# Binding the helical face of a ketosteroid isomerase with a 64-residue minibinder

The surface at stake on ketosteroid isomerase from *Aliterella atlantica* CENA595 is a mostly greasy helical face edged with charge, together with the loops beside it. Enzymes of this family are known for shifting a double bond within steroid molecules. The binder is a small helical protein that covers this surface mainly with its first and third helices.

Target sequence: MSQAAQKAAISQYYASLAAMDRDGWLEVLAADAVIYDPVGKPPLRVQENSPKFFDLLSRFYKQFAIVQDYVFIVGQKAAVKWTMRVVAINERTAKAEGISVFEFDKQGKIALIESYWDEASIKGQLAG

Starting binder sequence: SDDEEKELLADRVILEVAAKYADDPEFDKILAKELRKNGLSEKETKEAIALYHQFRGIFLMAAQ

Folding the sequences together gives this model.
């Protein structure tokens, strides 16, 4: 699988999140894909847990955007530095940044994501 | 549906408890008590607590 195809899959992953498009998101994920976001939490198993995940996103956020600041690909793994900006339903905004490591399977689907960021960093920004 | 209404109730209780107690080392115990007070079963309570930990960032963001 080419680096261009790997970058396209990562871009679709983030674009699908921003569009709250579960189908487009699942299209680039292996059926048994596992996401640790952030690492240290119970994993999200994409088939079992994603309906609730997208339900919560759509109910709590008006706008959700993730920009890929850097993308580095070696073999079947990618490290992505990202910046996330959200507008909550109450119109408040927050920014977070982090690093995610993506692992691709032999079919070119994303099989594992391990994300490194501090969830608590958003809490103070959205407080009224 | 009744399942959908109960799910929304659990989400609401999670938000209320997280708003006050998210950093409390006894958070799970506090959340379990409030969920049970709102009529959730022991099984439903365990599921809701797991849900909070799964999606903690989303709940913390909404708990303003």
């Amino acid at each position: 699988m080419s680096q261009a195809a790997q970058k396209a899959a990562i871009s679709q992953y983030y674009a699908s999140l921003a569009a709250m498009d579960r189908d487009g998101w699942l299209e680039v994920l292996a059926a048994d894909a596992v996401i640790y976001d952030p690492v240290g939490k119970p994993p999200l198993r994409v088939q079992e847990n994603s309906p609730k995940f997208f339900d919560l996103l759509s109910r709590f956020y008006k706008q959700f955007a993730i920009v890929q600041d850097y993308v580095f690909i070696v073999g079947q793994k990618a490290a992505v530095k990202w910046t996330m900006r959200v507008v909550a339903i109450n119109e408040r905004t927050a920014k977070a940044e982090g690093i995610s490591v993506f692992e691709f399977d032999k079919q070119g689907k994303i099989a594992l994501i391990e994300s490194y960021w501090d969830e608590a960093s958003i809490k103070g920004q959205l407080a009224g | 549906s009744d399942d959908e209404e109960k799910e929304l109730l659990a989400d609401r209780v999670i938000l209320e408890v997280a708003a006050k107690y998210a950093d409390d080392p006894e958070f799970d115990k506090i959340l379990a008590k409030e969920l049970r007070k709102n009529g959730l079963s022991e099984k439903e309570t365990k599921e809701a607590i797991a849900l909070y930990h799964q999606f903690r960032g989303i709940f913390l963001m909404a708990a303003q």

The target's helix offers Phe53, Leu56, Leu57 and Phe60 as nonpolar ground, with Lys52, Asp55 and Arg59 supplying charge among them. Pro42, Pro43 and Leu44 form a loop on one side, while Tyr61, Glu119, Ile122 and Leu126 extend the surface on the other.

In the starting model, binder helix 1 handles much of the charge. Its Glu7 pairs with target Lys52, and its Asp11 pairs with both Lys52 and Arg59, although both acids also sit near target Asp55, a like charge. Binder helix 3 supplies most of the nonpolar contact through Phe55, Ile58, Phe59, Met61 and Ala62. Each round below starts from the parent, meaning the best design so far.

Everything said here about structure and binding is computed; no experiment has yet checked any of it.

## Round 1: Leu51Met

Under Leu51Met, predicted affinity for the target holds about steady, so the starting design remains the parent. Residue 51 sits on binder helix 3, where leucine lies against target Lys52. Methionine keeps that same contact. Both side chains are nonpolar and similar in size, which probably explains why little changes.

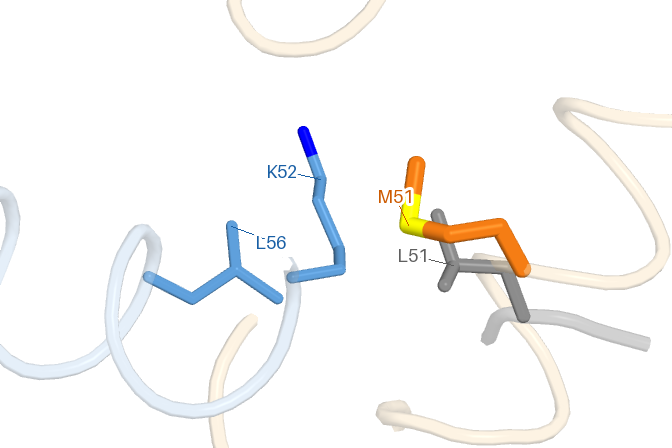
Leu51Met on the binder beside target Lys52 and Leu56, with the old side chain in gray, the new one in orange and the target's residues in blue. Each close-up shows one of several predicted models, with close polar atoms joined by dashes; the text follows the consensus of the predictions, so the two can differ.

## Round 2: Val13Ile and Phe55Tyr

The pair Val13Ile and Phe55Tyr renders the binder less sticky toward the target, by the model's estimate, and the parent stays as it was. Residue 13, on binder helix 1, has no steady contact with the target before or after. Phe55, on helix 3, nestles among target Leu44, Lys52, Phe53 and Leu56. Tyrosine keeps three of these neighbours but loses Lys52, while its side chain gains a hydrogen bond to the backbone of target Asn49. The lost Lys52 contact may contribute to the decline, but the two substitutions came together and neither can be blamed alone.

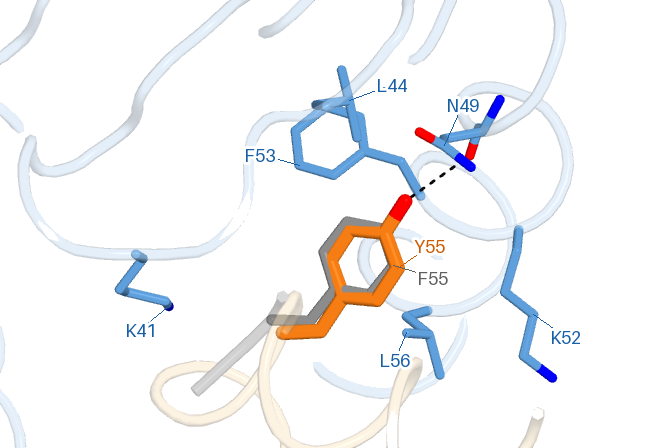
Phe55Tyr on the binder, with target Lys41, Leu44, Asn49, Lys52, Phe53 and Leu56.

## Round 3: Asp23Asn and Gln54Leu

In the modelled complex, the variant with Asp23Asn and Gln54Leu is predicted to bind more favorably than the parent, and it becomes the new parent. Asp23 is in a binder loop and forms a salt bridge with target Lys123; asparagine gives up the charge pairing but stays in contact with that lysine. Gln54, on helix 3, uses its side chain to hydrogen-bond to the backbone of target Pro42 and Pro43 while resting on Leu44. Leucine drops those bonds and lies against Leu44 and Asn49.

Elsewhere, binder Arg56 gains contact with target Glu119, Met61 reaches Val86, and the backbone of Gln64 bonds to Arg92. Met61 and Gln64 in turn let go of target Leu126 and Ala127. A nonpolar side chain plausibly suits Leu44 better, but the gain belongs to the pair.

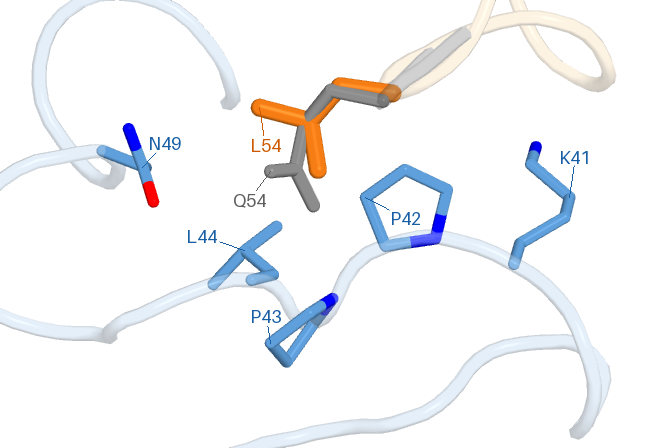
Gln54Leu on the binder, with target Lys41, Pro42, Pro43, Leu44 and Asn49.

## Round 4: Phe59Leu

The predicted verdict on Phe59Leu is strongly reduced binding, and the parent from round 3 stays. Phe59 sits on binder helix 3 and presses its ring against target Leu56 and Phe60. With leucine the model no longer settles on a dependable complex, so the new side chain's contacts cannot be read. Leucine is still nonpolar, but it is smaller and has no aromatic ring, which is probably what this spot misses.

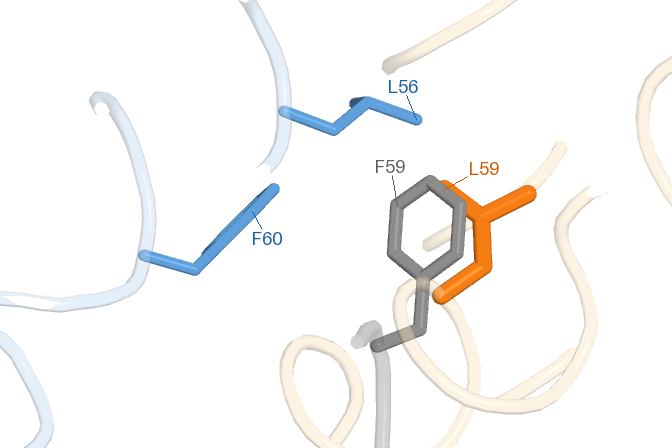
Phe59Leu on the binder, with target Leu56 and Phe60.

## Round 5: Phe55Ile

Per the model, Phe55Ile probably impairs recognition of the target severely, and the parent is unchanged. In the parent, Phe55 touches target Leu44, Lys52, Phe53 and Leu56, making it one of the most connected residues on helix 3. The isoleucine variant yields no binding arrangement the model trusts. Isoleucine is greasy but lacks the flat, wide ring, so it likely cannot cover the same ground.

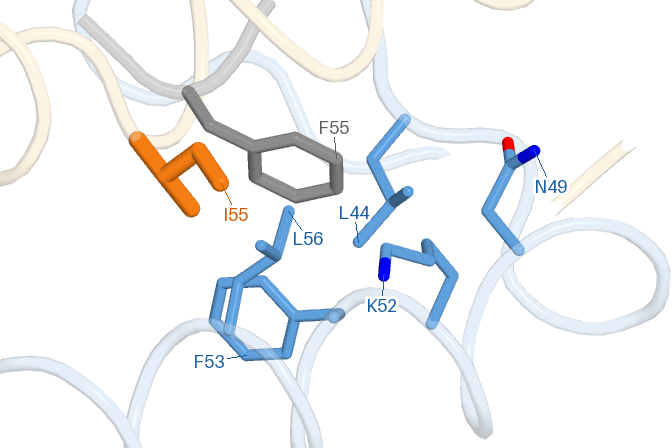
Phe55Ile on the binder, with target Leu44, Asn49, Lys52, Phe53 and Leu56.

## Round 6: Asp11His

Under Asp11His, predicted affinity for the target goes down, and the parent is kept. Asp11, on binder helix 1, forms salt bridges with target Lys52 and Arg59, though it also lies near the like charge of Asp55. Histidine rests against Arg59 and Phe60 instead, and both salt bridges vanish. Binder Glu7 also loses its packing against Lys52, and the Gln64 backbone loses its bond to Arg92. The likely cause is the loss of a negative charge between two positive ones.

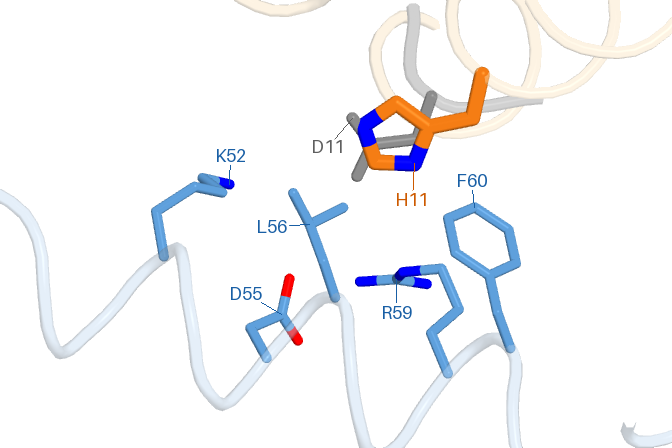
Asp11His on the binder, with target Lys52, Asp55, Leu56, Arg59 and Phe60.

## Round 7: Leu15Ile and Phe59Leu

Leu15Ile with Phe59Leu renders the binder far less sticky toward the target, according to the prediction, and the parent stands. Leu15, on binder helix 1, makes only light contact with target Phe60, whereas Phe59 lies firmly against Leu56 and Phe60. The variant gives no reliable complex from which to read new contacts. Phe59Leu alone was predicted to be just as damaging in kind, so it could account for this result; what Leu15Ile adds remains unknown.

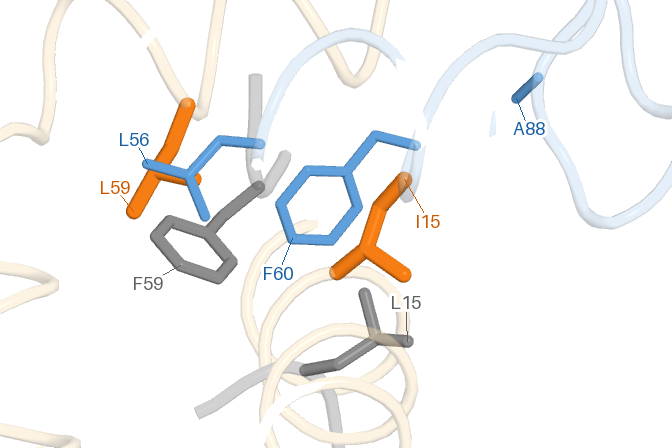
Leu15Ile and Phe59Leu on the binder, with target Leu56, Phe60 and Ala88.

## Round 8: Leu60Glu and Met61Leu

In the modelled complex, the variant with Leu60Glu and Met61Leu is predicted to bind less favorably than the parent, which is retained. Both residues are on helix 3. Leu60 grazes target Glu119 and Ile122; glutamate grazes only Lys123. Met61 reaches target Tyr61, Met84, Val86 and Ile122, while leucine in its place meets Tyr61, Ile122 and Leu126.

Binder Arg56 also loses its salt bridge and packing with target Glu119, and the Ile58 backbone loses its bond to target Tyr61. Leucine's shorter side chain may explain the lost reach to Met84 and Val86, but the pair leaves the blame undivided.

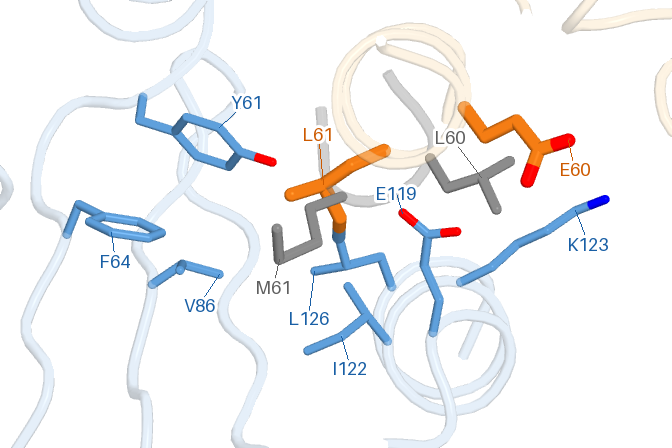
Leu60Glu and Met61Leu on the binder, with target Tyr61, Phe64, Val86, Glu119, Ile122, Lys123 and Leu126.

## Round 9: His53Arg and Ala62Leu

The predicted verdict on His53Arg with Ala62Leu is strongly reduced binding, so the parent carries on. The backbone of binder His53 bonds to target Lys41; with arginine this is replaced by a faint contact with Pro42. Ala62, near the end of helix 3, lies against target Phe60 and bonds to Tyr61 through its backbone. Leucine touches Arg59 and Phe60 but loses the backbone bond.

The whole binder shifts on the surface. Met61 gains contact with target Phe60, while Arg56 and Gly57 lose their contacts with Glu119. The bulkier leucine may not fit where alanine did, though His53Arg could share responsibility.

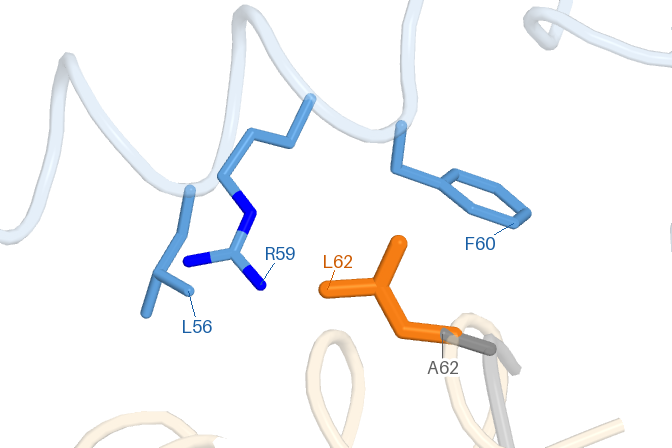
Ala62Leu with the old binder laid onto the new pose, and target Leu56, Arg59 and Phe60.

## Round 10: Leu51Asp

Per the model, Leu51Asp probably leaves recognition of the target about intact, and the parent does not change. Leu51 rests against target Lys52; aspartate only grazes it. Binder Phe55 also loses its contact with Leu44. Aspartate's charge is opposite to that of Lys52, which may offset some of the lost nonpolar contact, although no salt bridge appears in the model.

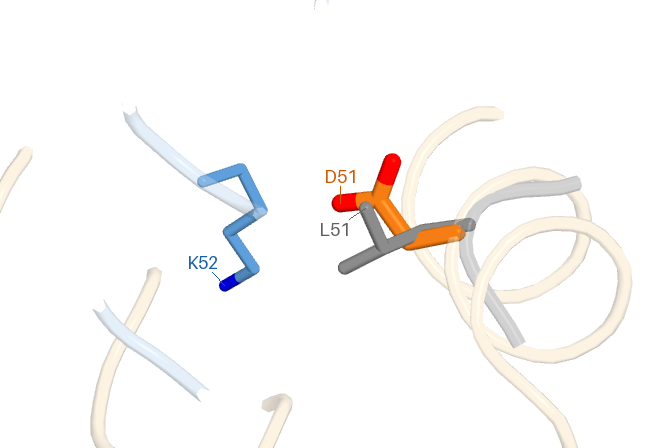
Leu51Asp on the binder, with target Lys52.

## Round 11: Phe55Gln

Under Phe55Gln, predicted affinity for the target falls sharply, and the parent remains. Phe55 still has its ring among target Leu44, Lys52, Phe53 and Leu56. Glutamine leaves the model without a convincing complex. Its polar side chain is probably a poor match for a mostly nonpolar setting that favors an aromatic ring.

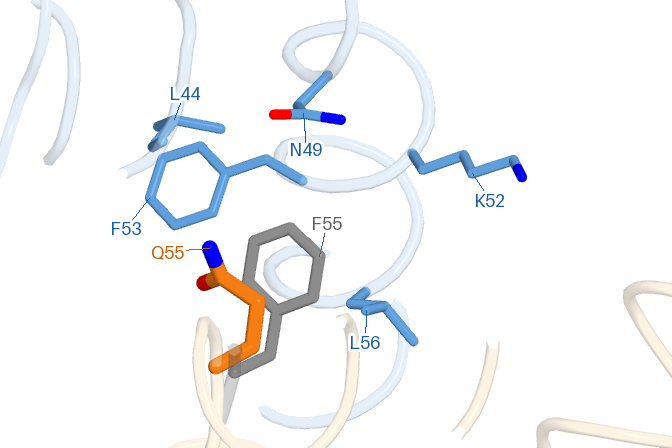
Phe55Gln on the binder, with target Leu44, Asn49, Lys52, Phe53 and Leu56.

## Round 12: Ile58His and Met61Trp

Ile58His with Met61Trp renders the binder far less sticky toward the target in the prediction, and the parent is kept. Ile58, at the heart of helix 3, touches target Phe53, Leu56, Leu57, Phe60 and Tyr61, and its backbone bonds to Tyr61. Met61 contacts target Tyr61, Met84, Val86 and Ile122. Neither new side chain can be placed with any certainty. A polar histidine on greasy ground and a much bulkier tryptophan are both plausible causes, and this round cannot separate them.

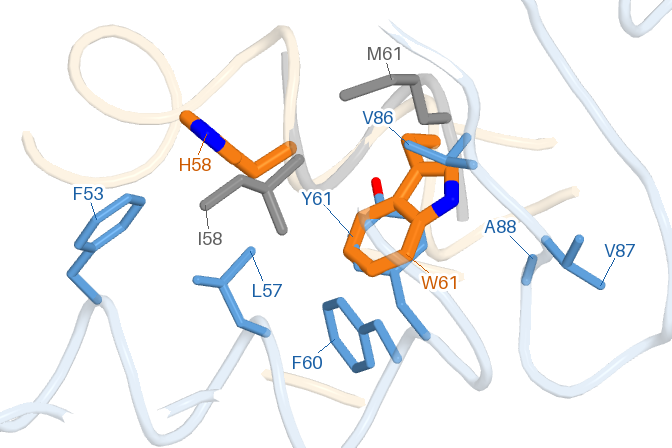
Ile58His and Met61Trp laid onto the parent's pose, with target Phe53, Leu57, Phe60, Tyr61, Val86, Val87 and Ala88.

## Round 13: Ile49Val

In the modelled complex, the Ile49Val variant is predicted to bind about as favorably as the parent, which stays in place. Residue 49 is on helix 3 but has no steady contact with the target, with either side chain. The one change noted is that binder Arg56 comes to rest against target Lys41. A small trim to a nonpolar residue away from the interface would be expected to matter little.

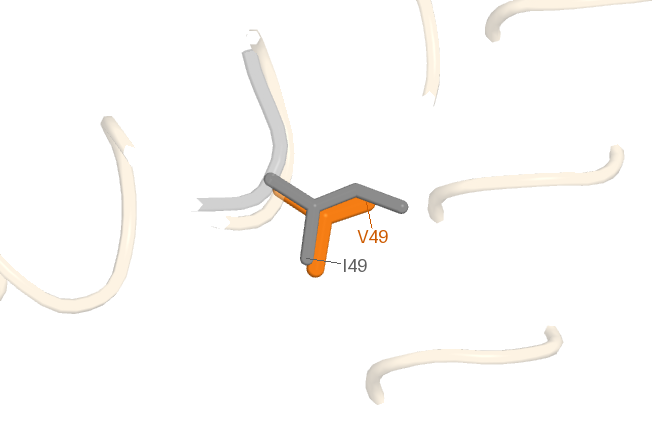
Ile49Val on the binder, with no target residue close enough to be drawn.

## Round 14: Ile58Thr

The predicted verdict on Ile58Thr is strongly reduced binding, leaving the parent as before. Ile58 has the same five target neighbours as in round 12, plus its backbone bond to Tyr61. With threonine, the model finds no complex it can stand behind. Threonine is smaller and carries a polar hydroxyl, so it probably gives up nonpolar contact that the site depends on. Here position 58 changes alone, so the loss is its own.

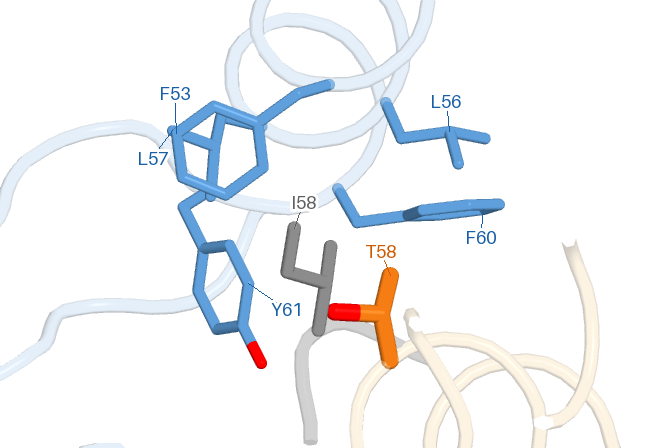
Ile58Thr on the binder, with target Phe53, Leu56, Leu57, Phe60 and Tyr61.

## Round 15: Phe55Tyr

Per the model, Phe55Tyr probably enhances recognition of the target, and this variant becomes the new parent. Tyrosine keeps all four of phenylalanine's contacts, with target Leu44, Lys52, Phe53 and Leu56, and its side chain adds a hydrogen bond to the backbone of Asn49. Binder Asp11 also gains contact with Arg59, and Met61 with Ala94 and Lys95. Keeping the ring while adding a polar partner is the likely advantage.

The same substitution was part of a losing pair in round 2. There Val13Ile came with it, the parent still had Asp23 and Gln54, and the Lys52 contact was lost. Which difference matters is not settled.

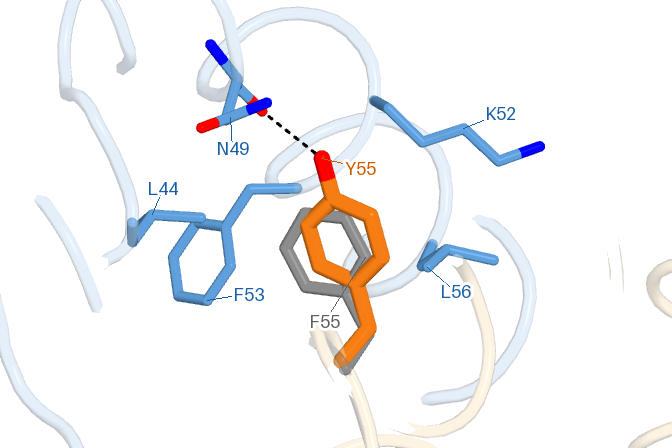
Phe55Tyr on the binder, with target Leu44, Asn49, Lys52, Phe53 and Leu56.

## Round 16: Leu15Ala and Ile58Arg

Under Leu15Ala with Ile58Arg, predicted affinity for the target drops steeply, and the round 15 parent stays. Leu15 lies against target Phe60 from helix 1. Ile58 meets Phe53, Leu56, Leu57 and Tyr61, with its backbone bond to Tyr61 intact. The variant gives no trustworthy complex. Placing a long, charged arginine among these nonpolar residues is a likely problem, but the trimmed Leu15 may contribute too.

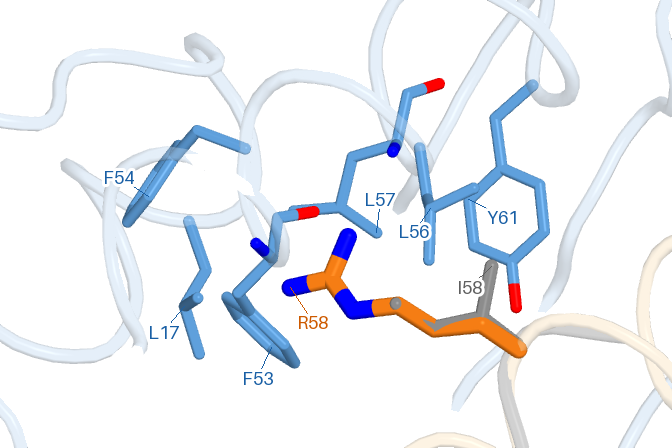
Ile58Arg laid onto the parent's pose, with target Leu17, Phe53, Phe54, Leu56, Leu57 and Tyr61.

## Round 17: Leu8Gly and Ala62Val

Leu8Gly with Ala62Val is predicted to render the binder far less sticky toward the target, and the parent holds. Leu8, on helix 1, rests against target Arg59, while Ala62 touches Phe60 and Tyr61. No dependable arrangement emerges for the variant. Glycine removes the side chain that met Arg59 and tends to loosen helices, so it is a reasonable suspect; the extra bulk of valine is another.

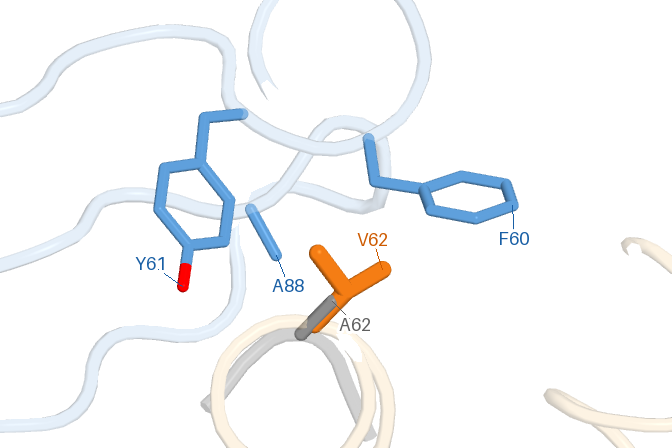
Ala62Val laid onto the parent's pose, with target Phe60, Tyr61 and Ala88.

## Round 18: Leu51Val

In the modelled complex, the Leu51Val variant is predicted to bind more favorably than the parent, and it takes over as the new parent. Valine only brushes target Lys52, where leucine lay firmly against it. Binder Tyr55 gains contact with Asn49, and Arg56 with Lys41. Against that, the Gly57 backbone loses its bond to Glu119, Leu60 loses Ile122, and Ala62 loses Phe60. This mixed tally does not explain the improvement.

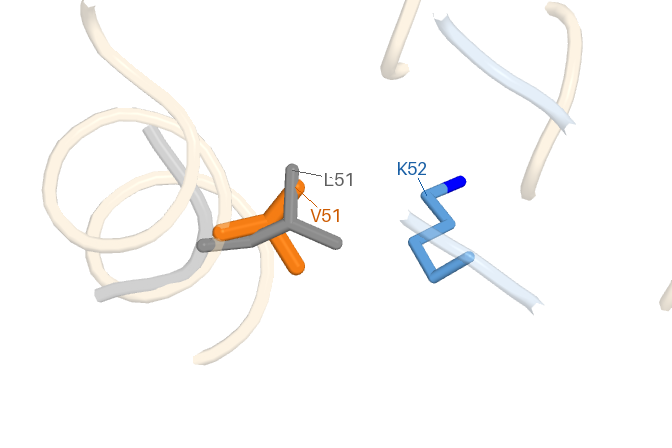
Leu51Val on the binder, with target Lys52.

## Round 19: Gly57Ala

The predicted verdict on Gly57Ala is reduced binding, and the round 18 parent is kept. Gly57, on helix 3, sits lightly beside target Lys41, Tyr61, Trp117 and Glu119. Alanine settles against Trp117, and its backbone bonds to Glu119. Binder Leu60 and Ala62 also gain contacts, with Ile122 and Phe60. Meanwhile Asp11 loses Phe60, Met61 loses Ala96, and Gln64 loses Ile122. The local contacts look no poorer, so they do not account for the decline; an added methyl group in a tight spot is only a possibility.

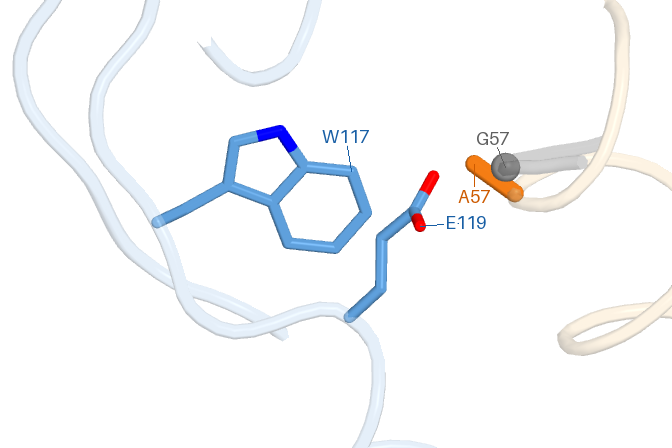
Gly57Ala on the binder, with target Trp117 and Glu119.

## The final design

The best design overall is the parent from round 18. It carries Asp23Asn, Gln54Leu, Phe55Tyr and Leu51Val, and is predicted to bind far better than the starting design.

Final binder sequence: SDDEEKELLADRVILEVAAKYANDPEFDKILAKELRKNGLSEKETKEAIAVYHLYRGIFLMAAQ

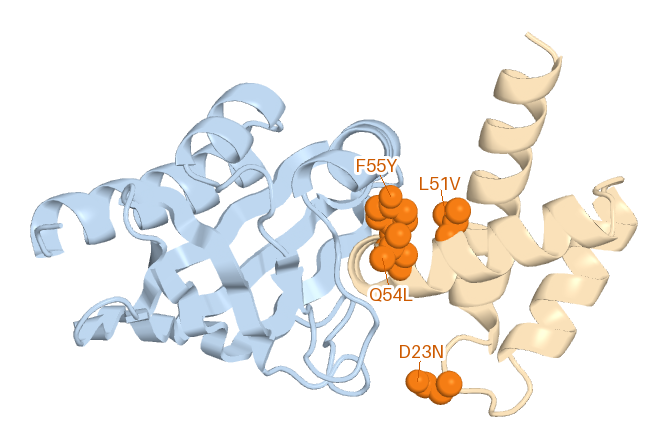
The whole final complex, with the target in pale blue, the binder in pale orange and the side chains that differ from the start as orange spheres.

## What this target wants from a binder

The predictions favor a binder whose third helix lays a nonpolar, partly aromatic face along target Phe53, Leu56, Leu57 and Phe60. Position 55 calls for an aromatic ring: isoleucine and glutamine both fail badly there. Tyrosine does best in the later background, though its earlier loss alongside Val13Ile advises some caution. Position 59 favors phenylalanine over leucine. Position 58 favors isoleucine; threonine alone is very costly, and histidine and arginine each appear in failed pairs.

Position 61 seems to suit methionine, and position 62 a small alanine, but every alternative there was tried alongside another change, so these preferences are tentative. Gly57 is best left alone, even though the contacts do not say why. At position 54, leucine beside target Leu44 looks promising, with credit shared with Asp23Asn.

On helix 1, a negative charge at position 11 suits target Lys52 and Arg59, and histidine there is predicted to weaken binding. Leu8 and Leu15 also touch the target, but their own importance was never isolated.

Position 51 is forgiving: methionine and aspartate change little, and valine helps for reasons the contacts leave open. Position 49, away from the interface, tolerates valine. What the predictions most clearly advise against is placing polar or undersized side chains at the central positions 55 and 58, or giving up the ring at 59.